# Designing a minibinder against a Streptomyces protein

Our target is an Immunity protein 30 domain-containing protein from Streptomyces, or possibly one domain of it.

Target sequence: MQSIIEPPGGEGRVEMSESEVYALLINGFREVSTTLDQTLSTLAADPVLDELANRVEPLQESDEIRQAILYVLDSHQEFSGAAEIVQYFADRFQWAWMRDEVEKRYLDCLANRDIRLTRHFERMLEAFSPDWEDRELFPSLDRH

Its site spans helices and loops, including Leu40 to Leu43, an arginine-rich stretch from Arg113 to Arg123, and an acidic stretch from Glu133 to Leu137.

We start from this helical, 73-residue binder: SKIELKESLAQLDRAFERGPDLGEILQMIINLYLKLIEGAEPEEKEKLIEELFEVIERFLEYYEEEEEEEEKR

Structure prediction before any mutation:
């Protein structure tokens, strides 16, 4: 509320520090996970993901976005929606570094014969392909 | 509907990731498909049966890999 006193006509729209970007993403990822836990519906999580992605889209070069994604990739027990989060961002942004990080974890899980995590990262990798099977669960992706 | 099936399979994948027994997950998936097949038009029914067969084959591959790991212990 304090920052709302900024003078009219100023640049009060959006100015986020990099640390604010990381916190925004992590809090958004928790909101996605809570939505999935409460609704059991990816369709219900889609608008939450869309709003979150819209807020960070102008900041795609930020290292904080990379760090938040890497944290989610390594914290599947903390984020019940980790796969859906990564699927959405994979389709929407198509970042090559992100595919590389998912693929690295997939191959590591495969080599270690970790069947559950292999499927987890496989679901994420699929979303980098055009017309991937579960894209219909994220209708907001058709608007981008 | 096809969307309800995709929603349910995504939910089962989330549950599989977090550690339920593979046999319980397979049973849940089979029950879901049987409900949808029961209500489907003949053309959709055939497609769902083919999909179910493919899902069962995939889970059987996972199950064999899990048993091999247990036998190595």
């Amino acid at each position: 509320m304090q920052s709302i006193i900024e003078p009219p006509g100023g640049e009060g729209r959006v100015e986020m520090s990099e640390s604010e970007v990381y916190a925004l993403l992590i809090n958004g990822f928790r909101e996605v996970s809570t939505t999935l836990d409460q609704t059991l519906s990816t369709l219900a999580a889609d608008p939450v993901l869309d709003e979150l992605a819209n807020r960070v889209e102008p900041l795609q070069e930020s290292d904080e976005i990379r760090q938040a994604i890497l944290y989610v990739l390594d914290s599947h027990q903390e984020f019940s929606g980790a796969a859906e989060i990564v699927q959405y961002f994979a389709d929407r942004f198509q970042w090559a570094w992100m595919r590389d990080e998912v693929e690295k974890r997939y191959l590591d899980c495969l080599a270690n014969r970790d069947i559950r995590l292999t499927r987890h990262f496989e679901r994420m990798l699929e979303a980098f392909s055009p017309d991937w099977e579960d894209r219909e669960l994220f209708p907001s992706l058709d608007r981008h | 509907s096809k969307i309800e099936l995709k929603e349910s399979l995504a939910q089962l994948d989330r549950a599989f990731e977090r550690g339920p027994d593979l046999g319980e997950i397979l049973q849940m998936i089979i029950n879901l498909y049987l409900k949808l097949i029961e209500g489907a038009e003949p053309e959709e029914k055939e497609k769902l049966i083919e999909e179910l067969f493919e899902v069962i084959e995939r889970f059987l591959e996972y199950y064999e890999e899990e048993e091999e790991e247990e036998e190595k212990r």

All structures and binding effects here are computed, and none has been tested experimentally. We compare each mutant with the parent sequence, the best design so far, which changes only when a mutant beats it.

## 1. Positions 66 and 69

We change glutamate 66 to histidine and glutamate 69 to lysine, and predicted binding is about equivalent. The glutamates make little contact, whereas His66 rests on target Ile115 and Lys69 reaches target Asn112 and Arg113. Extra contacts alone do not guarantee a gain.

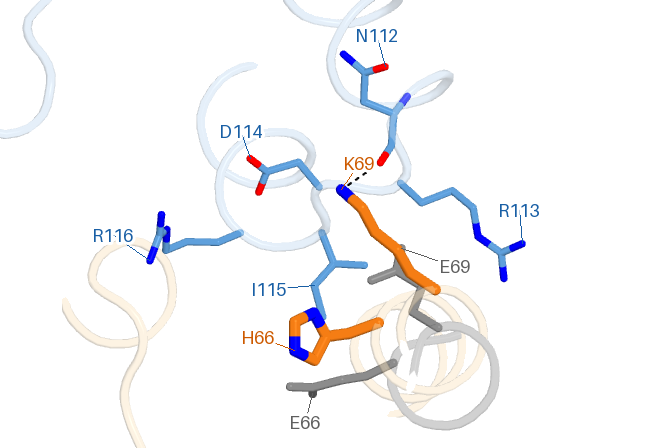
Glutamate 66 to histidine and glutamate 69 to lysine (old gray, new orange), with target Asn112 to Arg116 in blue. Only one of the repeated predictions is pictured each time, with dashes for its possible hydrogen bonds; the discussion ignores those that don't recur across predictions.

## 2. Positions 3 and 72

With isoleucine 3 to phenylalanine and lysine 72 to aspartate, modeled affinity seems unchanged. The ring adds target Leu43 and Leu137 to its neighbors, and Asp72 gains a salt bridge to target Arg113, but binder Glu7 stops packing against Leu43.

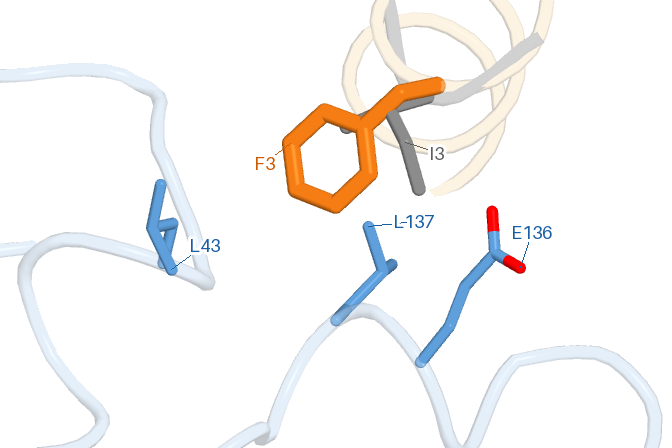
Isoleucine 3 to phenylalanine, with target Leu43, Glu136 and Leu137.

## 3. Positions 16 and 66

Introduced together, phenylalanine 16 to tyrosine and glutamate 66 to glutamine are a predicted setback. Binder Phe16 lies against target Ile115, Arg116 and Arg119, where an added hydroxyl may fit poorly. The mutant has no reliable pose, so that remains a guess.

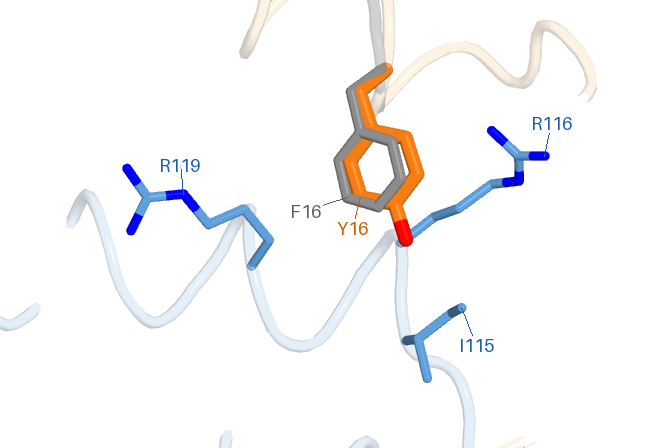
Phenylalanine 16 to tyrosine, with target Ile115, Arg116 and Arg119.

## 4. Positions 6 and 69

Here is the call for lysine 6 to leucine with glutamate 69 to valine: predicted binding is up. Position 6 gives up salt bridges to target Glu133 and Asp134 but stays against Leu137, while position 69 newly meets target Arg113. Nonpolar packing may be worth more here than the charge pairs. Both substitutions join the parent sequence.

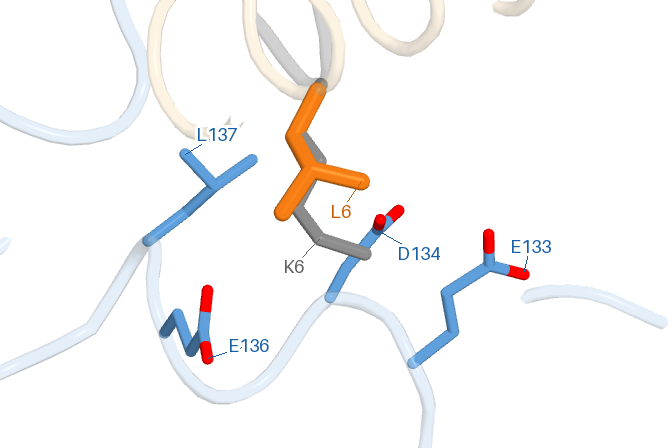
Lysine 6 to leucine, with target Glu133, Asp134 and Leu137.

## 5. Positions 65 and 73

Against the parent sequence, glutamate 65 to leucine with arginine 73 to asparagine is computed to bind far better. Leu65 only grazes target Ile115, which the glutamate packs against, and position 73 has no stable contact either way. Binder Tyr62 gains packing on target Arg119, but the contacts hardly explain so large a gain. We keep both substitutions.

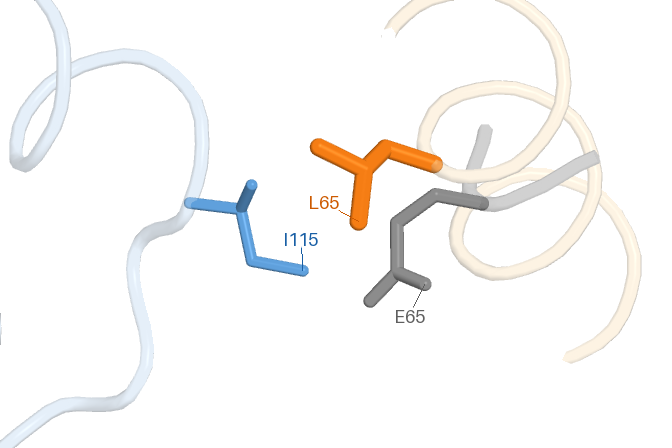
Glutamate 65 to leucine near target Ile115, with the old binder overlaid on the new pose.

## 6. Positions 7 and 37

With glutamate 7 to aspartate and isoleucine 37 to leucine, modeled affinity appears lower. Binder Glu7 hydrogen-bonds to target Ser41 and the backbone of Thr42 and Leu43. The shorter aspartate loses the Leu43 bond, suggesting that reach matters. Position 37 lies off the interface.

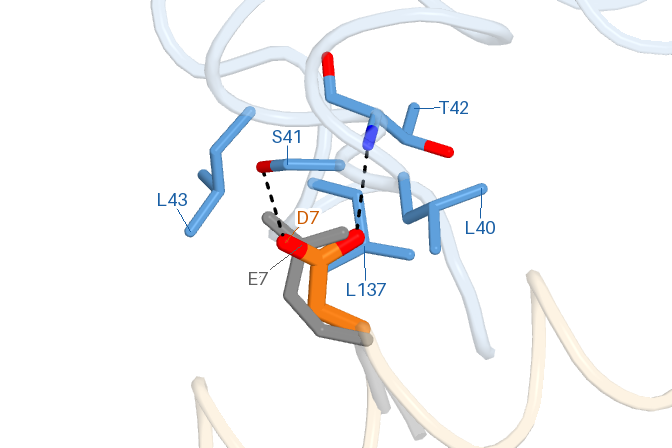
Glutamate 7 to aspartate, with target Ser41, Thr42 and Leu43.

## 7. Positions 10 and 22

In this binder, alanine 10 to glutamine with leucine 22 to threonine is a large predicted setback. Alanine only brushes the target. Glutamine hydrogen-bonds to target Thr42 and Gln87, but binder Arg14 loses its own Thr42 bond, perhaps through crowding. Position 22 makes no lasting contact, though it could affect folding.

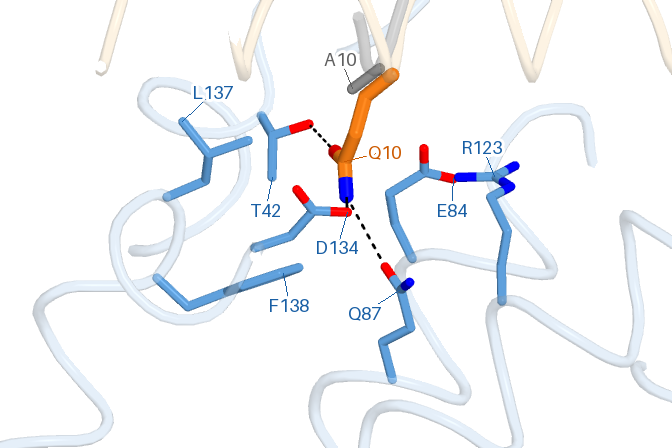
Alanine 10 to glutamine, with target Thr42, Gln87 and Leu137.

## 8. Positions 6 and 7

The call for leucine 6 to isoleucine with glutamate 7 to methionine: predicted binding is sharply down. The mutant cannot be placed confidently. Methionine cannot reproduce glutamate's hydrogen bonds, and isoleucine may fit target Leu137 less well, but we cannot separate these effects.

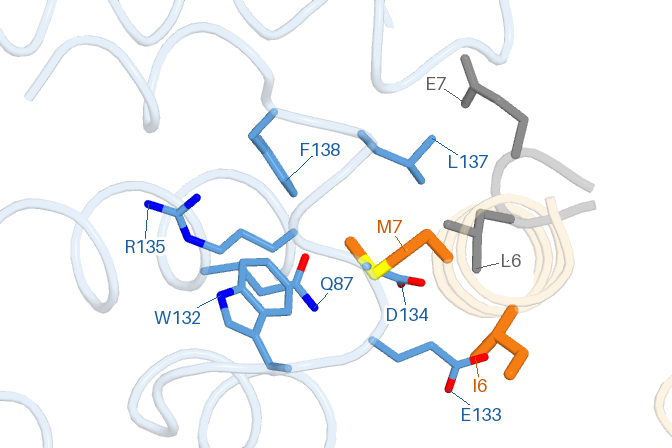
Leucine 6 to isoleucine and glutamate 7 to methionine, overlaid on the parent pose near target Glu133 and Leu137.

## 9. Positions 11 and 13

Changing glutamine 11 to methionine and aspartate 13 to methionine gives far worse computed binding. Both methionines still touch the target, but Gln11's hydrogen bond to the target Leu40 backbone disappears, as do Asp13's salt bridges to target Arg119 and Arg123. Packing apparently cannot repay that combined loss.

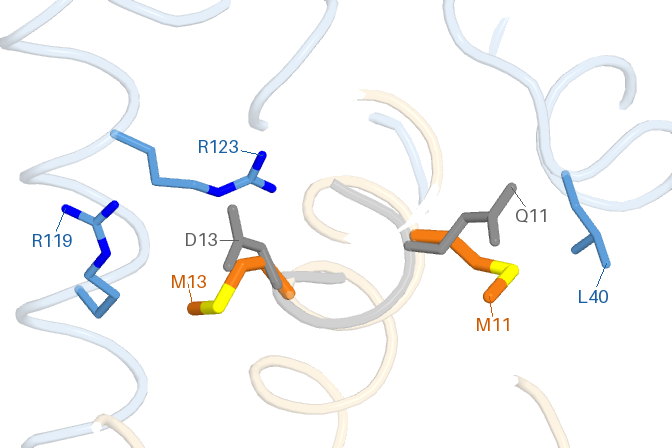
Glutamine 11 and aspartate 13 to methionine, with target Leu40, Arg119 and Arg123.

## 10. Positions 6 and 28

With leucine 6 to aspartate and methionine 28 to asparagine, expected affinity is much lower. In the parent sequence, these residues lean on target Leu137 and Leu40, respectively. No dependable pose emerges, but both replacements are polar, and Asp6 may repel the target's acidic stretch.

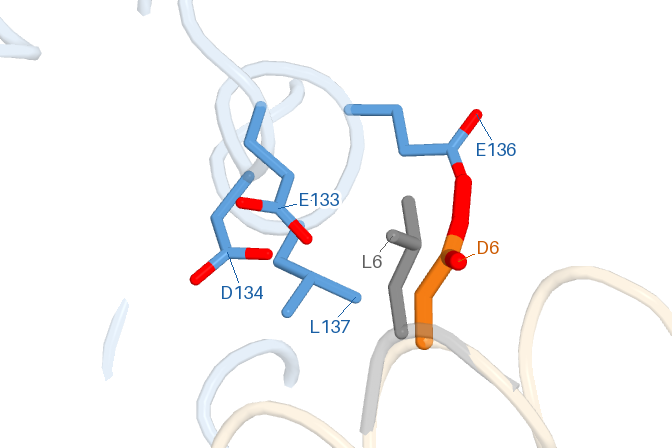
Leucine 6 to aspartate, with target Glu133, Asp134, Glu136 and Leu137.

## 11. Positions 17, 20 and 32

Introduced together, glutamate 17 to leucine, proline 20 to valine and leucine 32 to serine are a predicted improvement. Position 17 trades polar bonds to target His120 and Arg123 for broader packing against His76, Arg116, Leu117 and His120. That plausibly helps, although the other two substitutions, off the interface, may also contribute. All three carry forward.

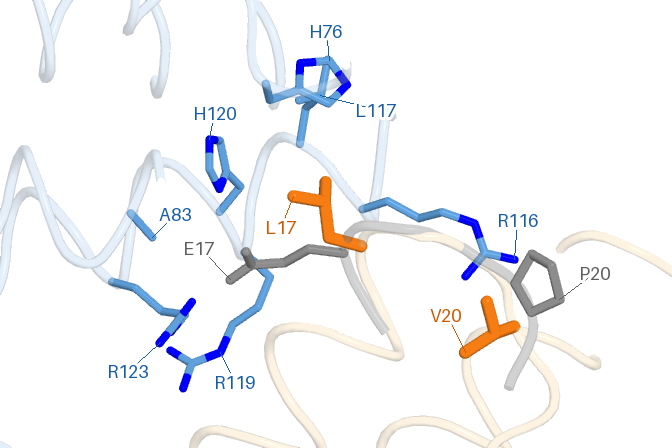
Glutamate 17 to leucine and proline 20 to valine, with target His76, Arg116, Leu117 and His120.

## 12. Positions 10 and 12

Here is the call for alanine 10 to glutamine with leucine 12 to phenylalanine: modeled binding falls steeply. Glutamine adds hydrogen bonds to target Thr42, Arg123 and Asp134, while position 12 stays out of contact. Binder Arg14 again loses its Thr42 bond, which supports the crowding idea.

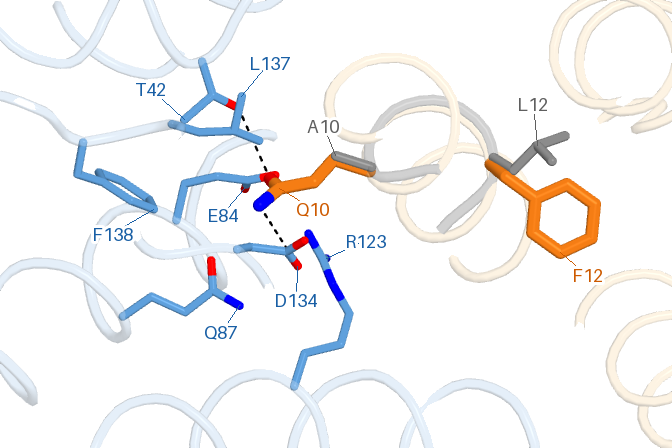
Alanine 10 to glutamine and leucine 12 to phenylalanine, with target Thr42, Arg123 and Asp134.

## 13. Positions 7 and 10

Glutamate 7 to leucine with alanine 10 to serine is predicted to roughly match the parent sequence. Leu7 loses the hydrogen bonds but lies against target Ser41, Thr42, Leu43 and Leu137, so a good fit may compensate. Serine, small like alanine, makes only glancing contact.

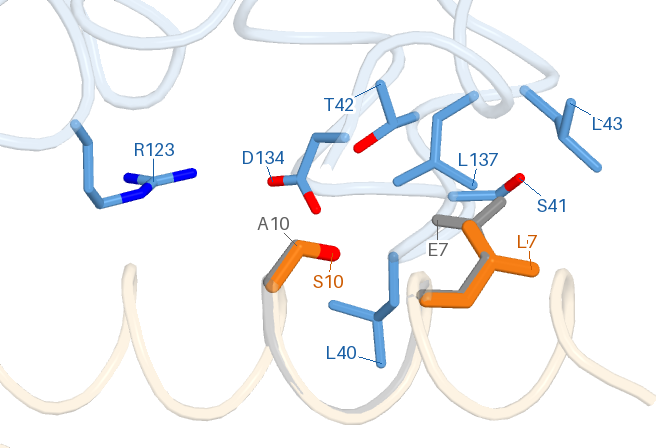
Glutamate 7 to leucine and alanine 10 to serine, with target Ser41, Thr42, Leu43 and Leu137.

## 14. Positions 7, 13 and 17

With glutamate 7 to alanine, aspartate 13 to phenylalanine and leucine 17 to tyrosine, modeled affinity looks far lower. We have no trustworthy pose. The cause could be Glu7's missing hydrogen bonds, Asp13's missing salt bridges, or extra bulk beside target His120.

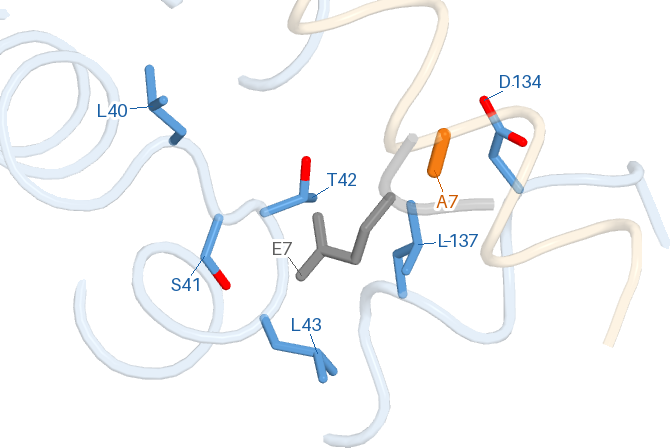
Glutamate 7 to alanine, overlaid on the parent pose near target Ser41, Thr42 and Leu43.

## 15. Positions 9, 18 and 62

Together, leucine 9 to methionine, arginine 18 to lysine and tyrosine 62 to lysine are a major predicted setback. Positions 9 and 18 lose only faint contacts. Tyr62 hydrogen-bonds to target Arg119, whereas Lys62 puts a positive charge beside it. That repulsion may outweigh a new salt bridge to target Glu133.

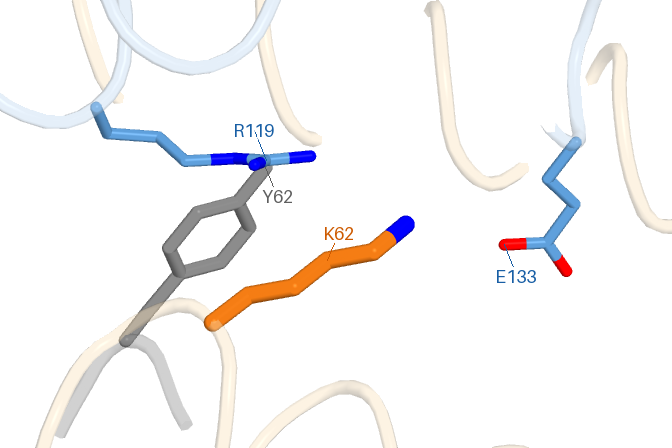
Tyrosine 62 to lysine near target Arg119 and Glu133, with the old binder overlaid on the new pose.

## 16. Positions 9 and 11

The call for leucine 9 to methionine with glutamine 11 to isoleucine: predicted binding is flat. Met9 loses a faint contact, and Ile11 stays against target Leu40 without the hydrogen bond. This tolerance points suspicion toward position 13 in mutant 9, and positions 62 or 18 in mutant 15.

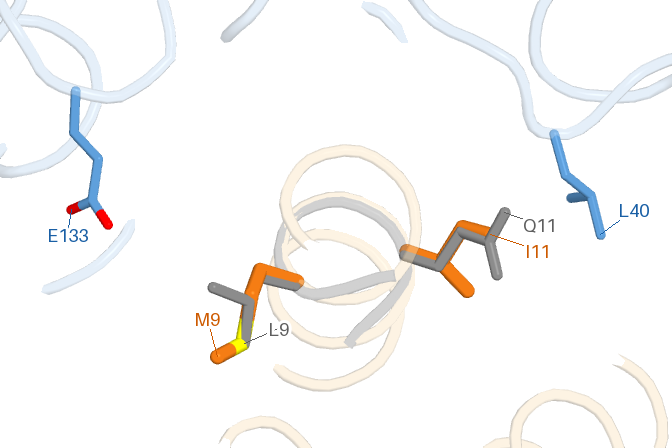
Leucine 9 to methionine and glutamine 11 to isoleucine, with target Leu40 and Glu133.

## 17. Positions 16 and 66

Phenylalanine 16 to methionine with glutamate 66 to tryptophan is computed to bind far worse. Met16 merely skims target Arg116, giving up the ring's broad packing, and Trp66 loses glutamate's salt bridge to that arginine. Either loss could matter.

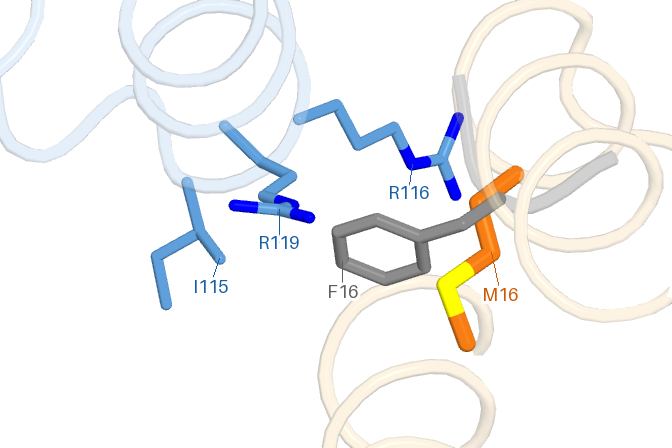
Phenylalanine 16 to methionine, with target Ile115, Arg116 and Arg119.

## What this target wants

The best design is mutant 11, predicted to bind far better than the start, with a confidently modeled interface. It carries Leu6, Leu17, Val20, Ser32, Leu65, Val69 and Asn73.

Final sequence: SKIELLESLAQLDRAFLRGVDLGEILQMIINSYLKLIEGAEPEEKEKLIEELFEVIERFLEYYELEEEVEEKN

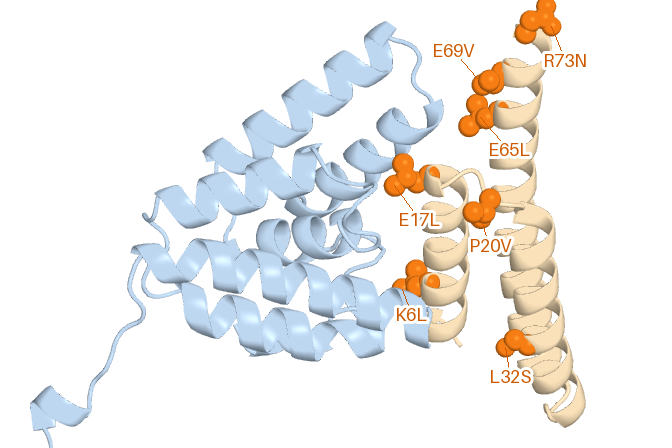
The final complex, with the target pale blue, the binder pale orange and substituted side chains as orange spheres.

Because substitutions always come in groups here, single-position lessons are inferences. The predictions favor an interface carried by the binder's first helix: leucine at 6 against target Leu137, phenylalanine at 16 against target Ile115, Arg116 and Arg119, and leucine at 17 against target Leu117 and His120. Between them, binder Asp13 pairs with target Arg119 and Arg123, and binder Arg14 with target Glu84. Position 7 suits glutamate and appears to accept leucine, while position 10 does best small. On the third helix, the models favor keeping Tyr62 beside target Arg119, along with the Leu65 and Asn73 pair near the chain's end.

They disfavor glutamine at 10, a shortened side chain at 7, an acid at 6, a positive charge at 62, and replacing Asp13 or Phe16.